# A Minibinder Against a Bacteroidota Oxidoreductase

The target is an oxidoreductase from Bacteroidota, possibly one domain of a larger protein.

Target sequence: MKFTATVLHKRILNPETIVLQLTKGGFQFKAGQYLVLSFPDDKTSREYSIYSGENEDFLEVLIKIVPKGAFTNRIATVNVGDSLVIDGPHGFFILNPEEVLYKKHVFVASGTGISPFSSYIKTYPTLDYQLLHGIRMVDEAIEPQRYAPDKLVFCVSRGVTDHFSGRVTNYLTQTSIDLQAIYYLCGNSAMINDVSDILEQKGVPVKNIRTEAFF

Starting binder, 66 residues: MTHEELLEEAKQDGQKLKKELEKILDEDPSDEERKEQTKLILRQMITIAQFFSEEEYKELLKEVFQ

Backbone model:
Amino acid sequence: MKFTATVLHKRILNPETIVLQLTKGGFQFKAGQYLVLSFPDDKTSREYSIYSGENEDFLEVLIKIVPKGAFTNRIATVNVGDSLVIDGPHGFFILNPEEVLYKKHVFVASGTGISPFSSYIKTYPTLDYQLLHGIRMVDEAIEPQRYAPDKLVFCVSRGVTDHFSGRVTNYLTQTSIDLQAIYYLCGNSAMINDVSDILEQKGVPVKNIRTEAFF
Amino acid sequence: MTHEELLEEAKQDGQKLKKELEKILDEDPSDEERKEQTKLILRQMITIAQFFSEEEYKELLKEVFQ
């Protein structure tokens, strides 16, 4: 489905990270899918995992503003009422409905890789989950109020913190692993490969480690 | 999502992963980089495989990688 959406709201989380809220219309998706976003006057486009829940009356996308990135710097200047073109839904990083009610889910994110996990958790408010979020600094936290406080662990790799000091890989190496849980990993390729290796070495079945890389 | 819709999404995702692999190979990467990127793609293919029988997944791979 391809349509023109209107910007309803823009949340600036920090200088490098925003959430755009867009009109949904009749657009339907499964949590974990992504959309292709473009300007009406430009063929340049970017893929963004859908940050909002399936049943919300709007679409949201979580966008990191890249220095010298033409597309994301233009996104930083959009206003409420501006038009964007949406094409989607796309992707296959979806939950298995047979598992949603019966399995613990462990979500491991780096940076904006938290985006599909926000959509899962908003869509399934009774989901049994733990969320690990790898960030460089504490001010890179992405709307932590969206999650149950006892289910979210920040892994802060730089600076001083009251949270876990280190990467998600360090956290997983130092903690016991639930071998019956389903693991979903999203973010940069190094994190995905390193976390996958740790989980496999600790005995998590390969079929229970599911991944989507952001390039 | 119907099973037919699930198969169609899996084919599109598989074709996207094939394009990423082709891009990697065209860039003539180091042996270590090629290994790491190949592992990444194979792991993401496992995400697709979980919804299908062995026979369905085999046919999916044939259609994507023809």

The site includes a target loop bearing Phe92 and Ile94, a helix bearing Asn193, Asp197 and Glu200, and a strand leading toward Phe215. Tyr34 and Glu47 lie on other strands. The binder meets this surface mainly through its first two helices.

Every structure and binding outcome here is computed, and none is measured. Each variant is made from the reference, the best design so far, and compared with it.

## L6F, D13H, E20V and L40Q

Binder Leu6 and Asp13 rest on target Phe92, and Glu20 on Phe215. Binder Leu40 nestles among target Ser189, Ile192, Asn193, Ala213 and Phe215.

The variant is predicted to underperform the reference by a wide margin. Binder Phe6, His13 and Val20 keep the old partners. Gln40 hydrogen-bonds to target Asn193 but leaves Phe215, and binder Arg43 and Gln44 lose hydrogen bonds to the target backbone. Helix 2 may be less well seated.

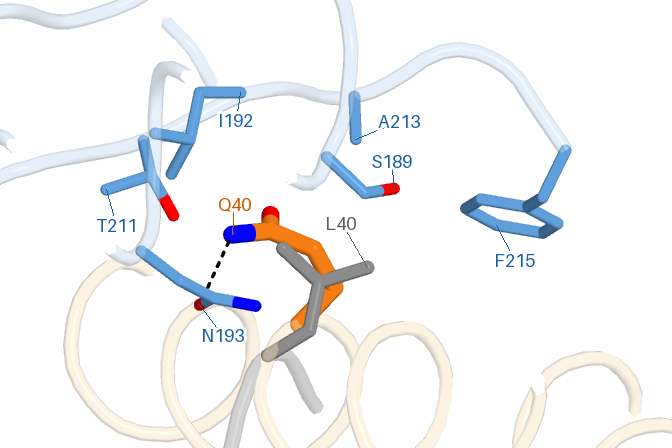
L40Q near target Ser189, Ile192, Asn193 and Phe215, with the old side chain gray, the new one orange and target residues blue. The close-ups each come from a single predicted structure, whose polar contacts are dashed; a bond that most other predictions lack is treated as absent in the text.

## M1I, E36Q, L40F and R43E

Binder Met1 grazes target Gln33, Glu36 hydrogen-bonds to Asn193, and Leu40 lies against Ile192. Binder Arg43 forms salt bridges with target Asp197 and Glu200.

Much worse binding is likely, and the binder finds no reliable pose. Glutamate at 43 would face acidic partners and phenylalanine may crowd position 40, though neither effect is isolated.

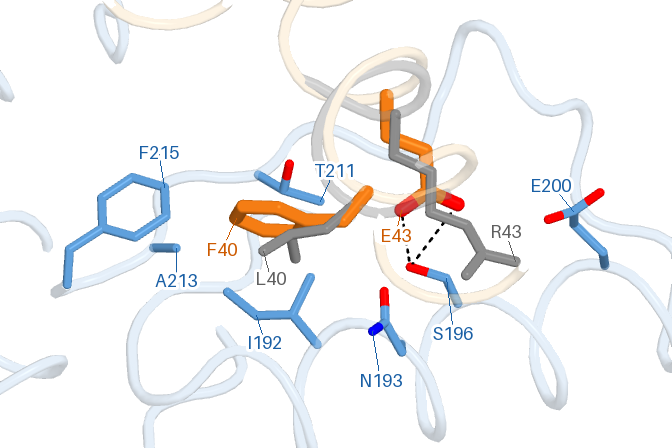
L40F and R43E with target Ile192, Asn193, Glu200 and Phe215.

## K16W, L40H, I48E and F52M

Binder Lys16 hydrogen-bonds to target Tyr34 and pairs with Glu47. Binder Leu40 touches target Ile192, while Ile48 and Phe52 flank Phe92.

These mutations are predicted to disfavor binding strongly, and the binder's placement is again uncertain. Removing a salt bridge and putting a charge beside an aromatic ring are both plausible costs.

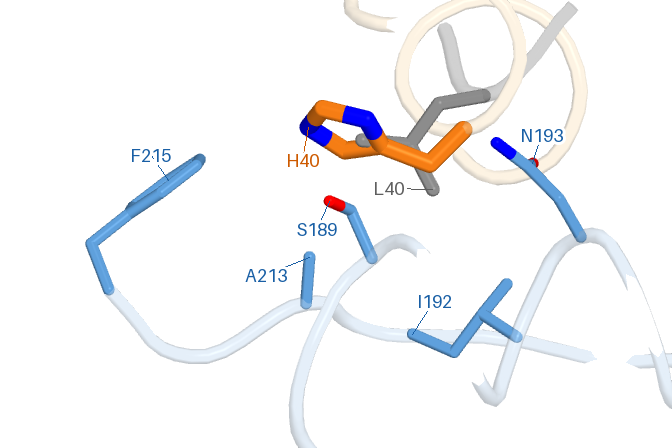
L40H among target Ser189, Ile192, Asn193, Ala213 and Phe215.

## K16R and E36Q

Binder Lys16 engages target Tyr34 and Glu47, and binder Glu36 hydrogen-bonds to target Asn193.

The predicted strength of binding grows, and this variant becomes the reference. Binder Arg16 keeps the hydrogen bond to target Tyr34, also lies against it, and pairs with Glu212 instead of Glu47. Binder Gln36 preserves the bonds to Asn193. Arginine's broad, flat head may help, as may shedding a negative charge near an acidic helix.

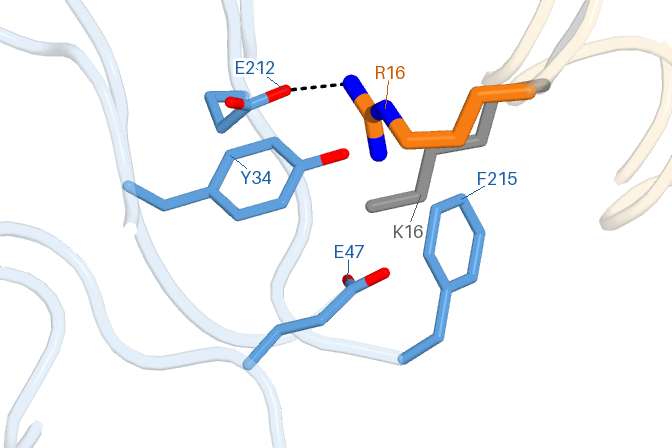
K16R with target Tyr34, Glu47 and Glu212.

## A10L, Q36T, Q44F and T47Q

Binder Ala10 touches target Phe92, and Gln36 bonds to Asn193. Binder Gln44 and Thr47 hydrogen-bond to the backbone of the target strand at Thr211 and Ala213.

The modelled hold on the target is far weaker, with no dependable pose. Phenylalanine cannot reproduce glutamine's side-chain hydrogen bonds, and the larger residues at 10 and 47 may not fit.

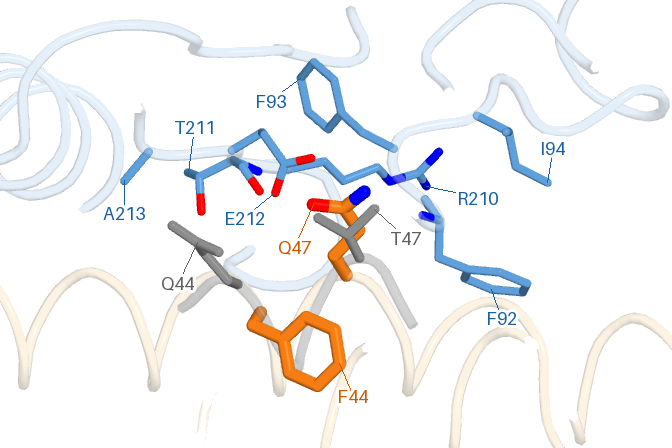
T47Q and Q44F laid onto the reference pose, near target Arg210, Thr211, Glu212 and Ala213.

## A10V, D13R, L17A and I46T

Binder Ala10 and Asp13 contact target Phe92, Leu17 brushes Phe215, and Ile46 meets Val206 and Lys207.

This binder is predicted to fall far short of the reference. Its Arg13 pairs with target Glu212, but Arg16 loses that salt bridge, and Val10 and Ala17 make no lasting contact. The new ion pair seems merely to replace an old one while helix 1 loses packing.

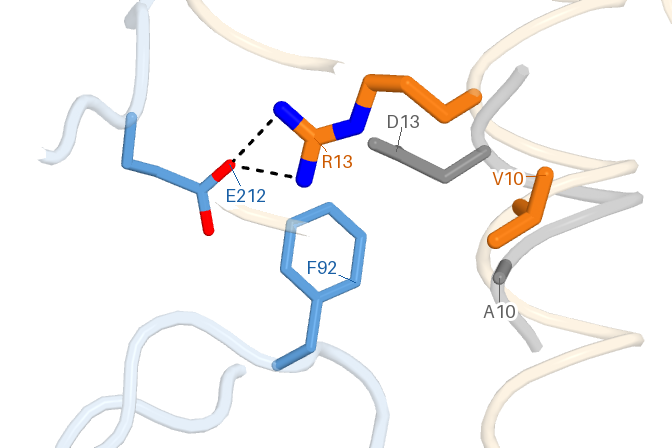
D13R and A10V near target Phe92 and Glu212, with the old binder laid onto the new pose.

## D13K, K39T, L40H and F51I

Binder Asp13 touches target Gly91 and Phe92, Lys39 pairs with Asp197, and Leu40 sits by Ile192. Binder Phe51 spans target Phe92, Ile94 and Asn96.

The expected result is worse binding. The pose shifts, binder Thr39 and His40 disengage, Ile51 misses target Asn96, and binder Arg16 loses its partners. Such scattered losses implicate no single mutation.

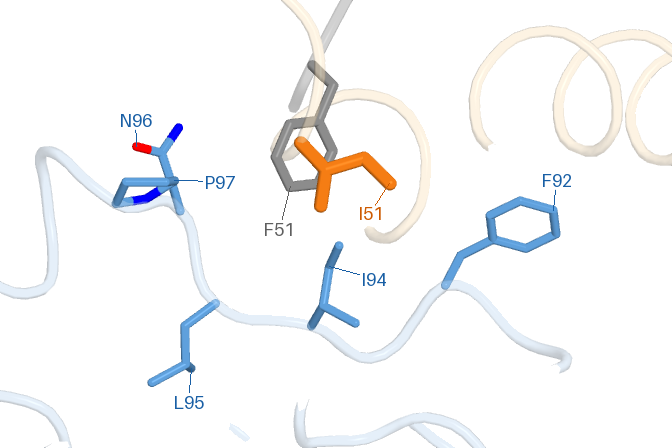
F51I beside target Phe92, Ile94 and Asn96.

## E20I, R43A, I46V and F51V

Binder Glu20 touches target Phe215, Arg43 bridges Asp197 and Glu200, Ile46 meets Val206 and Lys207, and Phe51 covers the Phe92 loop.

In the model, these mutations heavily disfavor binding. Binder Ala43 touches only target Thr211, Val51 falls short of Asn96, and Ile20 loses contact. The shorter side chains probably sacrifice both charge pairing and buried surface.

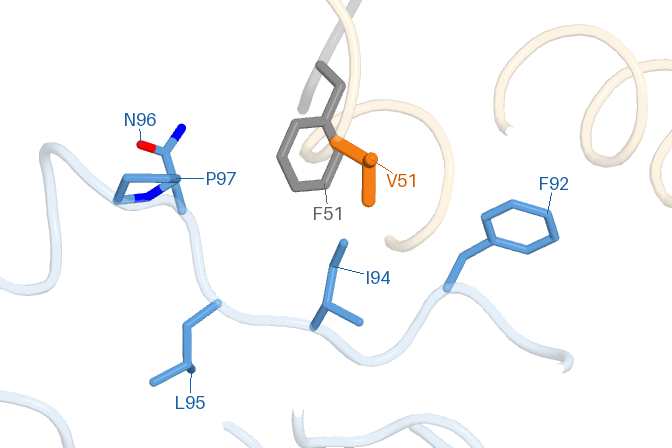
F51V beside target Phe92, Ile94 and Asn96.

## E9L, D13S, L40S and Q50S

Binder Glu9 and Asp13 lie against target Phe92, Leu40 occupies the patch around Ile192, and Gln50 hydrogen-bonds to Arg210.

Computed binding strength rises, and all these mutations pass into the new reference. Binder Leu9 offers target Phe92 a nonpolar partner, while Ser13 only skims it. Binder Ser40 hydrogen-bonds to target Ser189, and Ser50 keeps the bond to Arg210 while reaching Lys207. Binder Gln37 now meets target Phe215, though Arg16 loses its salt bridge. Clearing acids from around the aromatic ring may contribute, but the credit cannot be divided.

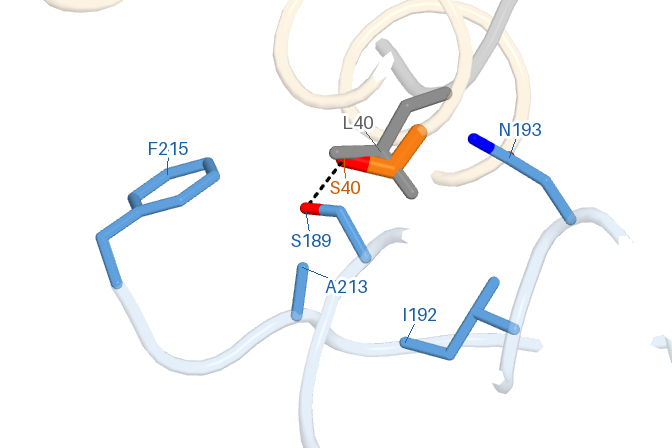
L40S with target Ser189, Ile192, Asn193 and Phe215.

## Q36M and K39A

Binder Gln36 hydrogen-bonds to target Asn193, while binder Lys39 touches that residue and pairs with Asp197.

The binder's predicted hold is weaker. Its Met36 rests on target Ser189 and Ala190 but keeps only the backbone bond to Asn193, and Ala39 forms no salt bridge. The added packing apparently does not repay the lost polar contacts.

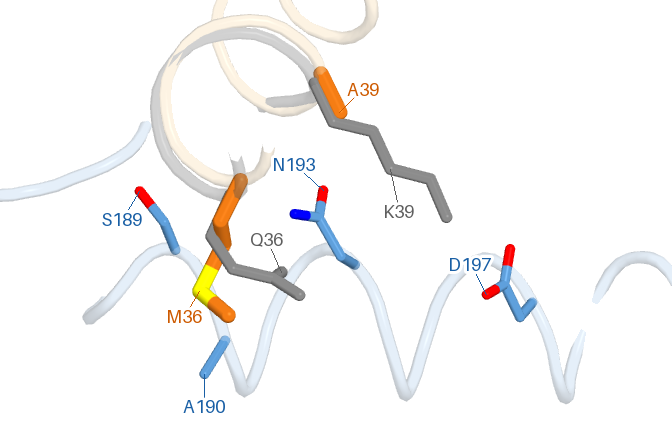
Q36M and K39A with target Ser189, Ala190, Asn193 and Asp197.

## R16Y, K39G, R43L and T47H

Binder Arg16 bonds to target Tyr34, Lys39 and Arg43 pair with the acidic helix, and Thr47 bonds to the backbone of Thr211.

This variant is expected to underperform the reference. Binder Tyr16 and Gly39 lose contact, Leu43 turns to target Val206 and Ile209, and His47 bonds to the Ile94 backbone instead. The new contacts probably cannot replace the salt bridges, and glycine may also loosen the helix.

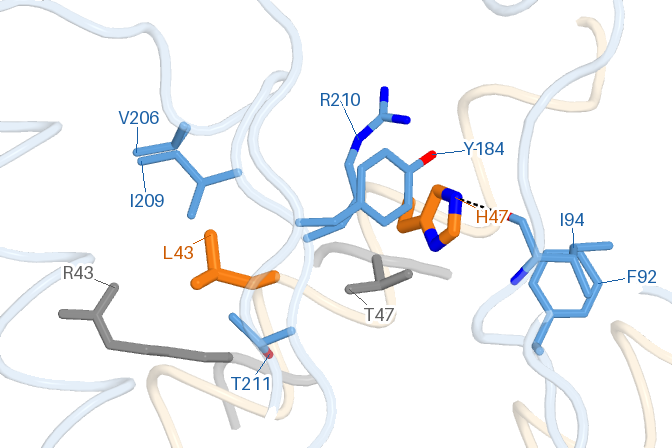
R43L and T47H with target Ile94, Val206, Ile209 and Arg210.

## L9K, R16Y, F51L and F52V

Binder Leu9, Phe51 and Phe52 surround target Phe92, with Phe51 extending across Ile94, Leu95 and Asn96. Binder Arg16 contacts target Tyr34 and His90.

The prediction is much worse binding. Binder Lys9 and Tyr16 find hydrogen bonds to the target Pro89 backbone and Glu47, respectively. However, binder Leu51 retains only target Phe92, which Val52 scarcely reaches. Thinning this hydrophobic cluster is a likely cost.

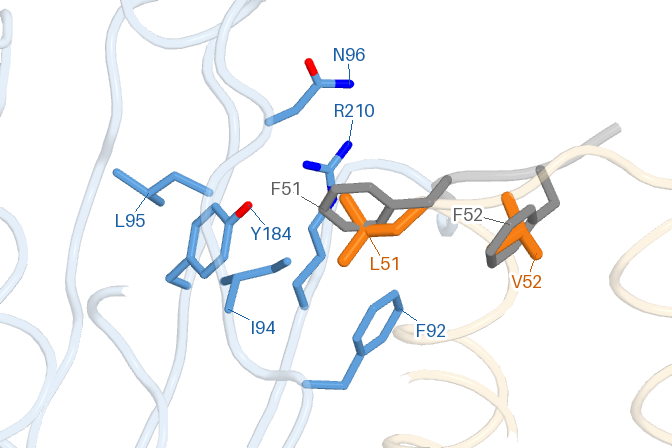
F51L and F52V near target Phe92, Ile94, Leu95 and Asn96.

## E20K, M45F, I46L and K58E

Binder Glu20 lies on target Phe215 and Ile46 on Val206. Binder Met45 and Lys58 have no persistent target contact.

Together these mutations are predicted to favor binding, and the variant becomes the reference. Binder Lys20 forms a salt bridge with target Glu47, Leu46 only brushes Val206, and Phe45 and Glu58 stay out of contact. The new ion pair is the most evident explanation, although effects within the binder cannot be excluded.

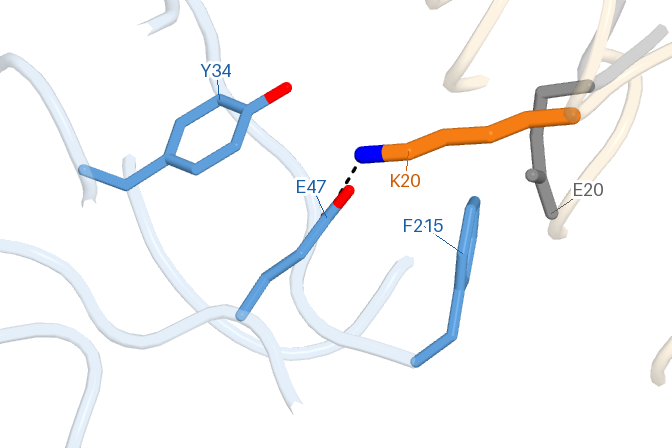
E20K with target Tyr34, Glu47 and Phe215.

## A10L and S40G

Binder Ala10 sits against target Phe92, and binder Ser40 hydrogen-bonds to target Ser189 and Asn193.

Modelled binding strength shrinks sharply. Binder Leu10 still touches target Phe92, but Leu6 and Leu9 no longer do, suggesting that its bulk displaces them. Binder Gly40 loses the hydrogen bonds and may destabilize helix 2.

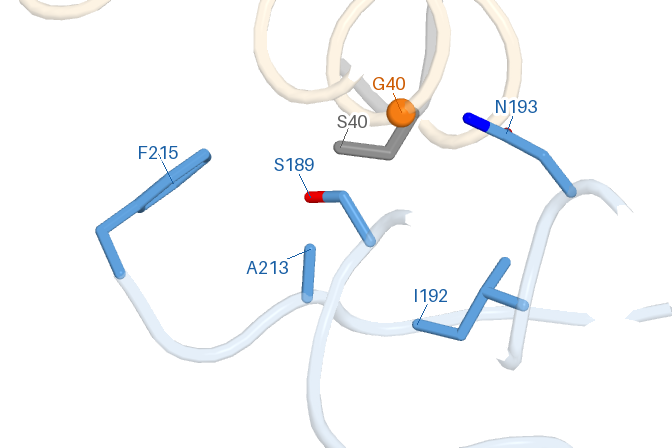
S40G near target Ser189 and Asn193.

## L6Y, I24W, R43M and F51N

Binder Leu6 touches target Phe92, Ile24 touches Phe215, Arg43 pairs with Asp197 and Glu200, and Phe51 covers the Phe92 loop.

The computed hold is much weaker. Binder Tyr6 adds target Ile94, but Trp24 loses contact and Asn51 keeps only Phe92. Binder Met43 lies against target Ile192, Ser196 and Thr211 without salt bridges. Once again, losses at 43 and 51 plausibly outweigh new packing.

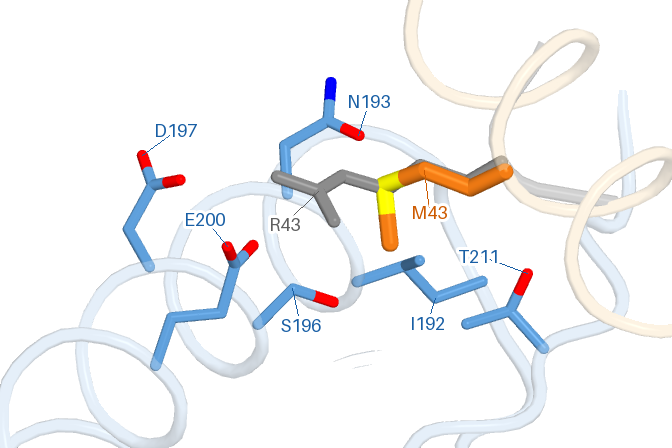
R43M with target Ile192, Ser196, Asp197 and Glu200.

## The resulting design

The best design carries E9L, D13S, K16R, E20K, E36Q, L40S, M45F, I46L, Q50S and K58E. It is predicted to bind far better than the start, with a confidently modelled interface.

Final sequence: MTHEELLELAKQSGQRLKKKLEKILDEDPSDEERKQQTKSILRQFLTIASFFSEEEYEELLKEVFQ

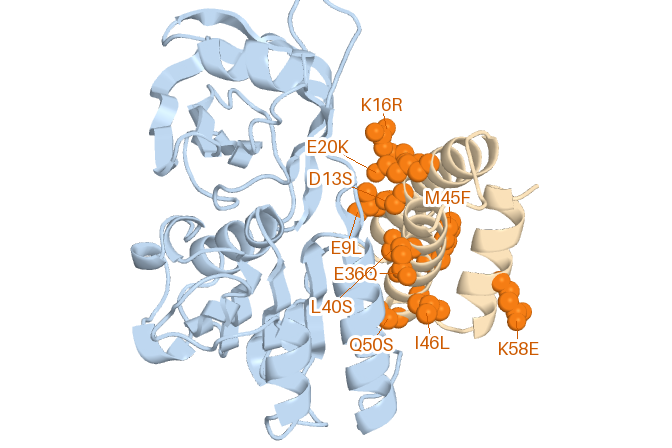
The final complex, with the target pale blue, the binder pale orange and side chains that differ from the start as orange spheres.

## What this target wants from a binder

Because the mutations come in groups, preferences at single positions remain inferences. Around target Phe92, the predictions favor a hydrophobic cluster of binder Leu6, Leu9, Ile48, Phe51 and Phe52, with small residues at 10 and 13. Every variant that enlarges Ala10 or replaces Phe51 is predicted to bind worse.

They also favor positive charges facing the target's acids: binder Arg16 and Lys20 toward Glu47, Lys39 toward Asp197, and Arg43 toward Asp197 and Glu200. Along helix 2, they favor hydrogen-bonding residues: binder Gln36 and Ser40 at target Asn193 and Ser189, Gln44 and Thr47 along the strand backbone, and Ser50 at Arg210.

The changes to avoid, by these predictions, are aromatic residues at binder position 16, rings, glutamine or glycine at 40, and any exchange of the salt bridges at 39 and 43 for nonpolar contact.